Side-chain substitutions in a nanobody against a DUF6794 protein

Our target is a DUF6794 domain-containing protein from Paenibacillus, with this sequence: MVNRKRFSSVEEAADHIIANDIDQSTRDHVLQLDRGELISLHFTLGMYVRNNYEVTITDDDPMFPTHPDDVSFKVLEEIHRKLKSDLYV

The nanobody we start from is: EVQLLESGGGEVQPGGSLRLSCAASGFTISDDPMSWYRQAPGKQREWVSVILTDGSIRYAESVKGRFTISRDNAKNTLYLQMSSLRAEDTAVYYCAKWDIGERLVGLYWGQGTLVTVKP

Here is the predicted structure of the unmutated complex.
């Protein structure tokens, strides 16, 4: 059984992916998107996140846990936020 | 070396049809997700459609029902059949290859082909 790398937060996963997993062309593409356009990554970078990582959602409801699609989307939003913040001094 | 070469762009009247091609070399087109994007003058690049390795297909809402993505694995070529074209479809259309590995996500772009829908 293949075990996915685990992160204890969305922020930790986003930091790892930015530092290690995406090339400059992918970084540039994500950076140009508006927040409303991030859904376009669902079947590409989002799928990569879902296939490679288990990410803990802080204060998640154990009876109704966050769906994997929504977990990966939270990671995409955090990647986007971090890349955008590098442009503000 | 991964190469993507788009062709089939041109001028067309509103309501017309056009078929774009993307000839791929340096990889097998069915092994990676393939996408079409477009960029209108002065706008950000916009996702149009994706075909996944398993053949699953998705479209942006703005083109659903009018555009059809497909691939011909024997010719290693991606297609975008466009119909019911509108002025707002005027853009440079790009073929894109996602390189999704176990430890790396990369993105390759073609040079683009211009589609102009004349008013």
């Amino acid at each position: 059984m293949v075990n996915r790398k685990r992160f204890s937060s969305v922020e930790e996963a986003a930091d790892h992916i930015i530092a290690n997993d995406i090339d400059q062309s992918t970084r540039d593409h994500v950076l140009q998107l508006d927040r409303g356009e991030l859904i376009s990554l669902h079947f590409t970078l989002g799928m990569y996140v879902r296939n490679n990582y288990e990410v803990t959602i802080t204060d998640d409801d154990p009876m109704f846990p966050t769906h994997p699609d929504d977990v990966s989307f939270k990671v995409l939003e955090e990647i986007h936020r971090k890349l955008k913040s590098d442009l503000y001094v | 070396e991964v190469q993507l070469l788009e062709s089939g762009g041109g001028e067309v009247q509103p309501g017309g049809s056009l078929r774009l091609s993307c000839a791929a070399s340096g990889f097998t087109i069915s092994d990676d997700p393939m996408s079409w994007y477009r960029q209108a003058p002065g706008k950000q690049r916009e996702w149009v459609s994706v075909i996944l390795t398993d053949g699953s297909i998705r479209y942006a809402e703005s083109v659903k029902g009018r555009f059809t993505i497909s691939r011909d694995n024997a010719k290693n070529t991606l297609y975008l059949q466009m119909s019911s074209l509108r002025a707002e479809d005027t853009a440079v259309y790009y073929c894109a290859k996602w390189d999704i590995g176990e430890r790396l996500v990369g993105l390759y772009w073609g040079q683009g082909t211009l589609v102009t829908v004349k008013p």

Every structure and every verdict on binding here comes from computation, not from experiment.

We begin with W98M in the binder's CDR3, and predicted affinity is far lower. The tryptophan lies against the target's H29, L41 and T44, and with methionine the nanobody has no reliable placement. Methionine is hydrophobic too, so what is missing is probably the broad, rigid ring. The starting design remains our baseline, the best so far.

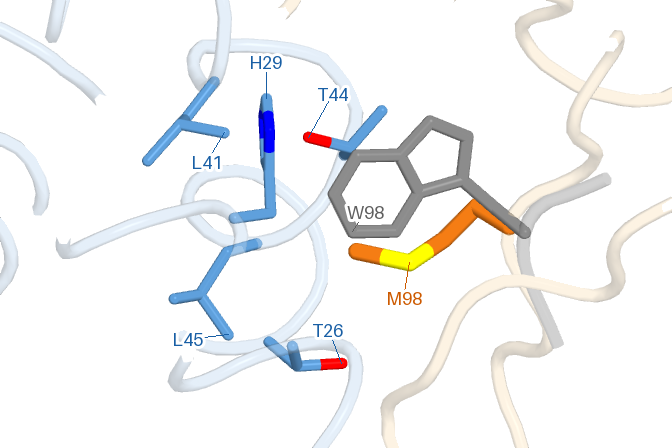
W98M among target residues T26, H29, L41, T44 and L45, with the old side chain gray, the new one orange and the target blue. Dashes in these pictures mark polar contacts in a single prediction; a bond that most other predictions lack is treated as absent in the text.

The second step, L52T+W98S+R103T+L104W, ranks far lower. In the baseline, the binder's L52 rests on target F43, while its R103 and L104 only graze the area around target D21 and Y48. The variant cannot be placed with confidence. Trading L52 and W98 for small polar residues plausibly removes too much nonpolar surface, but we cannot divide the blame.

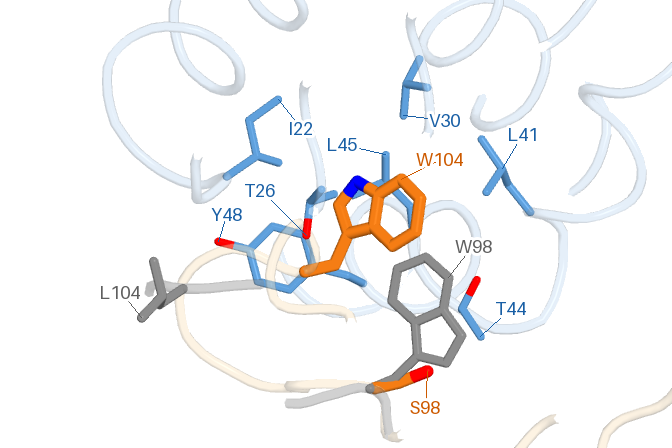
L104W and W98S laid onto the baseline pose, near target I22, T26, L41, T44 and Y48.

Next comes R58H in CDR2, and the modelled interface improves greatly. Both arginine and histidine lie against target F43, so the contacts alone do not explain the gain. Perhaps a compact, mostly neutral ring suits phenylalanine better than a long charged chain does. We carry H58 forward.

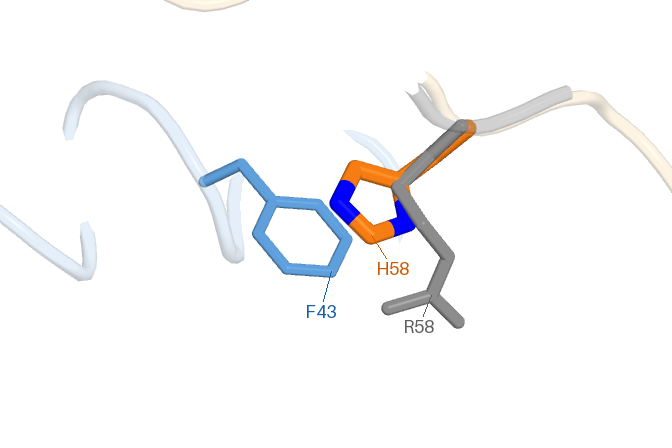
R58H beside target F43.

With L52Y+I100L, the design is far inferior by the score. Binder L52 meets target F43, and binder I100 sits against target T44 and Y48; after the change, the docking is uncertain. One substitution adds bulk and the other moves a branch point, and either could spoil a close fit.

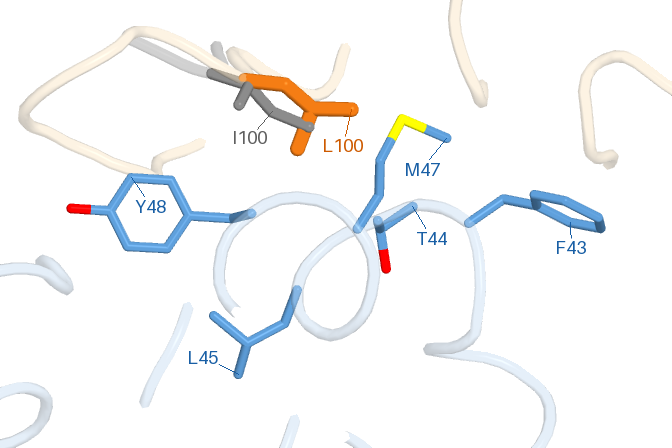
I100L with target F43, T44, L45, M47 and Y48.

Now take P33L+W98Y+I100T+L104D, for which predicted affinity is much lower. The binder's P33 and L104 hardly reach the target, whereas its W98 and I100 both lean on target T44 and its neighbors. No dependable complex emerges. A smaller ring at 98 and a more polar residue at 100 are reasonable suspects, though neither is tested alone.

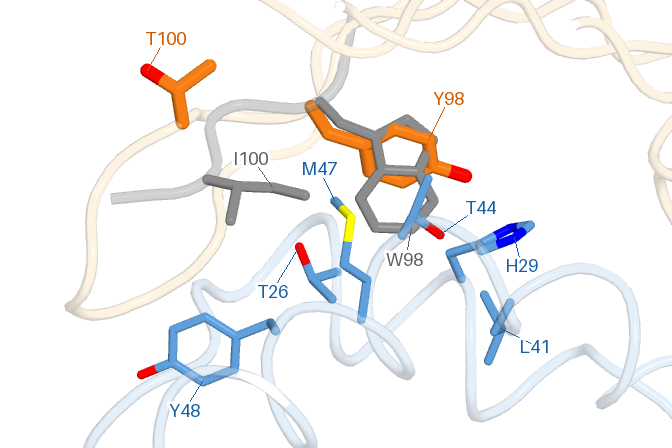
W98Y and I100T laid onto the baseline pose, with target H29, L41, T44, M47 and Y48.

The sixth step is W98Q+G101M+R103F+L107Q, and the modelled interface deteriorates sharply. In the baseline, binder R103 hydrogen-bonds to target N52 and the backbone of target N3, and binder G101 skims target Y48. Binder L107 lies along target S25, T26 and H29, with its backbone bonding to target D23, S25 and T26. The variant has no settled position, perhaps because polar glutamines replace hydrophobic contact residues.

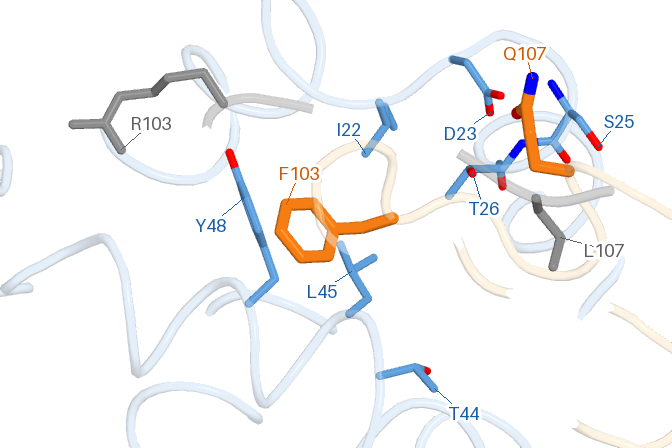
R103F and L107Q laid onto the baseline pose, near target D23, S25, T26, L45 and Y48.

W98Q+R103F, half of that set, also ranks far lower. Giving up the tryptophan ring and the arginine's hydrogen bonds is enough to leave the pose in doubt, even with binder G101 and L107 intact. So the previous step tells us little about those two positions.

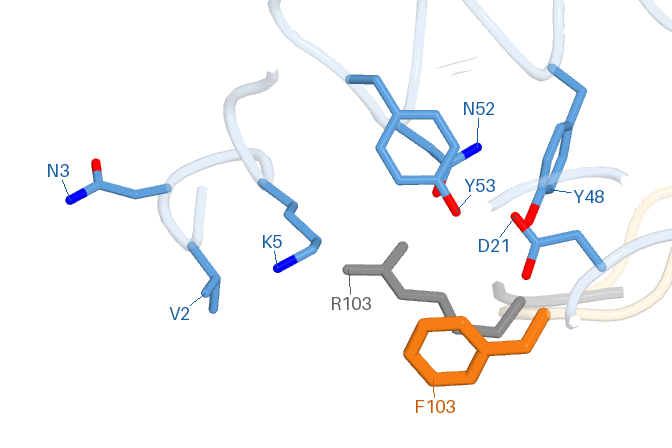
R103F with target N3, D21, Y48 and N52 among the surrounding residues.

For P33L+V105P, predicted affinity is far lower. Binder V105 does two jobs: its backbone hydrogen-bonds to the backbone of target D21 and D23, and also to target T26, while its side chain nestles against target L45 and Y48. Proline has no backbone NH to donate and restricts the loop's shape. That could explain why no convincing pose remains, although P33L, in CDR1 near target T44, may contribute.

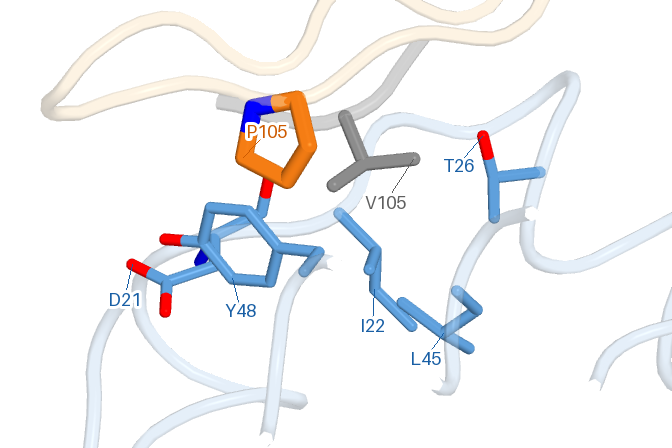
V105P with target D21, I22, T26, L45 and Y48.

The ninth step, E102S+V105S, is far inferior by the score. Binder E102 only brushes target Y48 and N52. Serine at 105 could in principle keep valine's backbone bonds, yet the nanobody's placement becomes unreliable. This suggests that the nonpolar contact with target L45 and Y48 matters too.

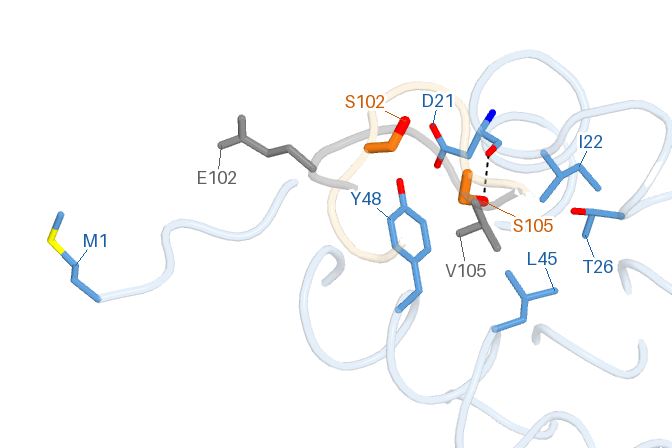
V105S and E102S with target D21, I22, T26, L45 and Y48.

When we make W98E+V105L, the modelled interface deteriorates badly. Glutamate brings a charge to where tryptophan covered target L41, and leucine needs more room than valine beside target L45 and Y48. With no trustworthy structure for the pair, we cannot say whether leucine alone would be tolerated.

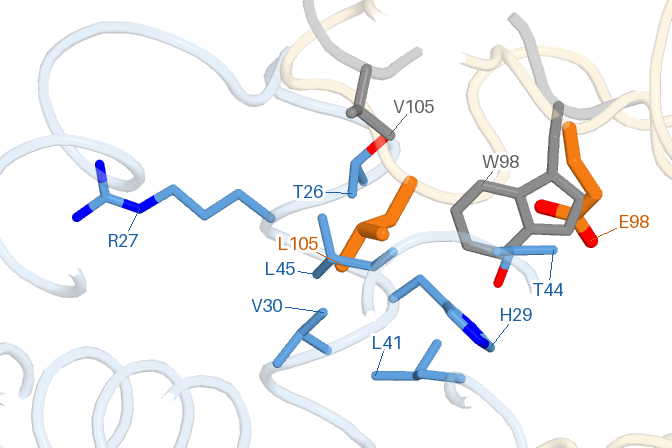
V105L and W98E laid onto the baseline pose, with target T26, H29, L41, T44 and L45.

Then comes E102G+G106N, and predicted affinity is much higher. Binder position 102 stays at the fringe of target Y48 and N52, but N106 now rests against target D23, which glycine scarcely reached. Elsewhere, binder W98 gains contact with target T26 and L45, and framework Q44 with target Q32, while the backbones of binder V105 and L107 lose their hydrogen bonds to target T26. The loop seems to settle into closer packing, though either substitution could be responsible. Both join the baseline.

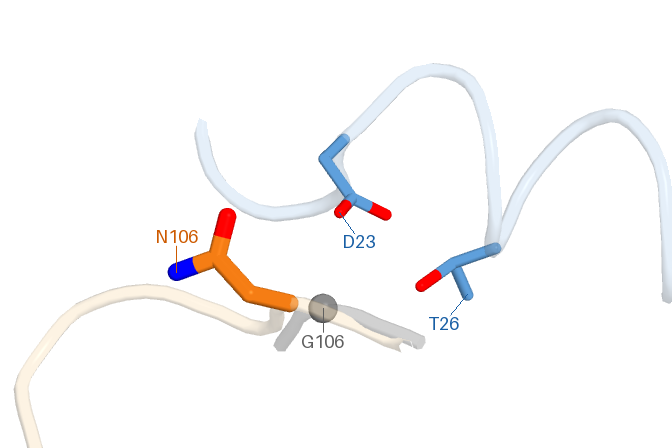
G106N beside target D23 and T26.

The twelfth step is L52Y on its own, and it ranks far lower. By now the leucine touches both F43 and M47 of the target, and tyrosine leaves the complex poorly defined. Its larger, hydroxyl-bearing ring is probably a poor fit for this nonpolar patch. L52Y might therefore account for the fourth step too, which leaves I100L an open question.

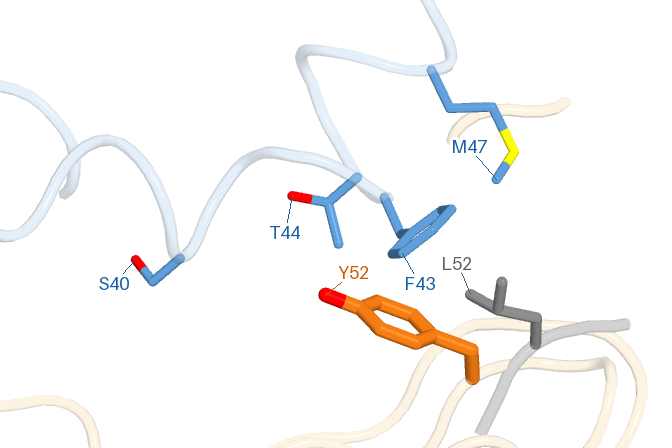
L52Y with target S40, F43, T44 and M47.

H58Y+W98M is much inferior to the baseline by the score. Binder H58 sits on target F43, and binder W98 now spans target T26, H29, L41, T44 and L45. The variant finds no clear way to dock. Since W98M alone was damaging earlier, we learn little about tyrosine at 58.

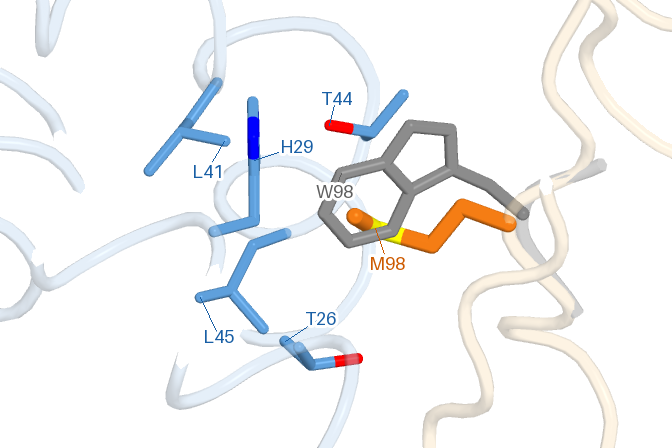
W98M surrounded by target T26, H29, L41, T44 and L45.

With V105Y+L107T, predicted affinity is again far lower. The valine fits among target I22, T26, L45 and Y48, and the leucine covers target S25, T26 and H29. Tyrosine may crowd the first site and threonine underfill the second, but the new pose is too uncertain to tell.

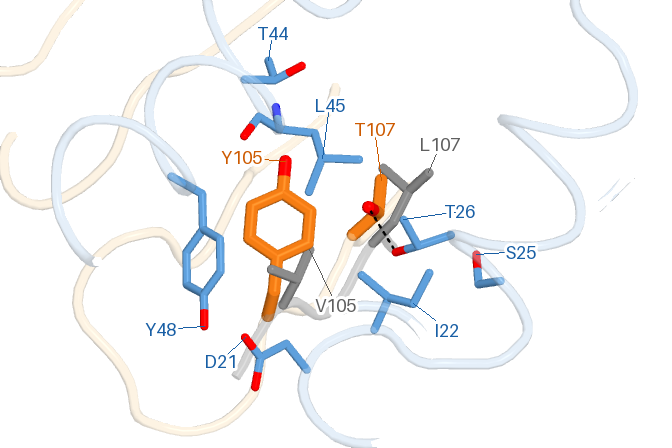
V105Y and L107T with target I22, S25, T26, L45 and Y48.

We move to I29V+L52V+I57T+L104R, and the design ranks higher. Binder V52 keeps leucine's contacts with target F43 and M47, so a smaller aliphatic residue appears acceptable. Binder positions 29 and 57 make no lasting contact before or after. Where L104 rested on target D21, arginine only skirts target N20 through D23 and Y48, and binder W98 loses contact with target L45. A positive charge near those aspartates may help, but the contacts do not explain the gain. All four substitutions go forward.

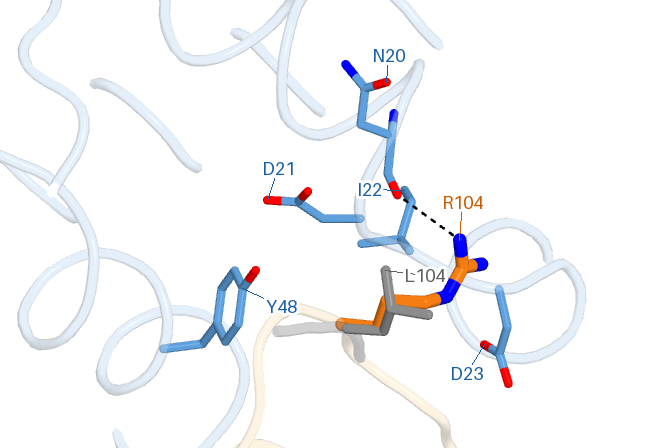
L104R near target N20, D21, I22, D23 and Y48.

The sixteenth step is W98L+L107Y, and the modelled interface deteriorates severely. Binder W98 and L107 share target T26 and H29 as partners. Shrinking one and enlarging the other yields no credible pose, which suggests that a ring at 107 cannot make up for the ring lost at 98.

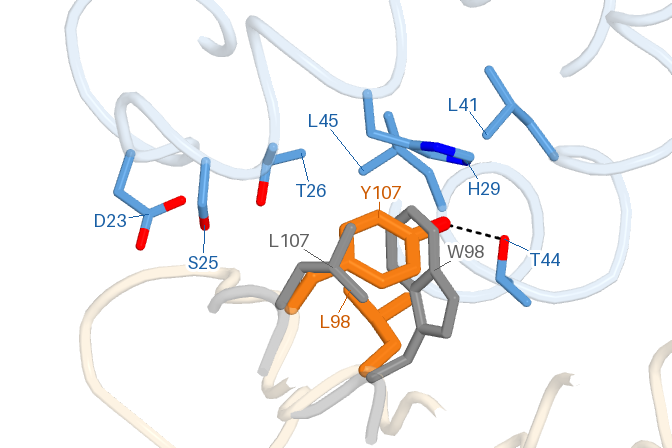
L107Y and W98L with target D23, S25, T26, H29, L41 and T44.

The best design overall thus carries I29V+L52V+I57T+R58H+E102G+L104R+G106N. It ranks far higher than the start, and its interface is predicted with confidence. Its sequence is: EVQLLESGGGEVQPGGSLRLSCAASGFTVSDDPMSWYRQAPGKQREWVSVIVTDGSTHYAESVKGRFTISRDNAKNTLYLQMSSLRAEDTAVYYCAKWDIGGRRVNLYWGQGTLVTVKP

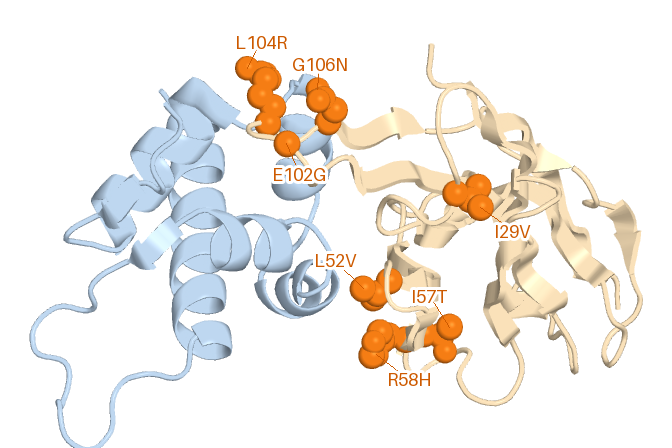
The whole final complex, with the target pale blue, the binder pale orange and the side chains that differ from the start as orange spheres.

So what does this target want from a binder? In CDR3, the predictions favor tryptophan at 98, against target T26, H29, L41 and T44. Every variant without it ranks far lower, although only methionine is tested alone. They also favor keeping the aliphatic residues nearby: I100 against target T44, M47 and Y48; V105 against target I22, L45 and Y48, with its backbone bonded to target D21 and D23; and L107 along target S25, T26 and H29. The evidence for these three comes from combined substitutions.

In CDR2, the predictions favor compact side chains around target F43: histidine over arginine at 58, and valine or leucine at 52. The framework completes the modelled interface, with binder Y37 and W109 on target H29 and binder W47 on target S40, though none of these is varied.

There is room for change at the lightly engaged CDR3 positions, where G102, N106 and R104 all appear in combinations with higher predicted affinity. What the predictions advise against is tyrosine at 52, giving up the ring at 98, and combinations that disturb the hydrophobic side chains at 100, 105 and 107.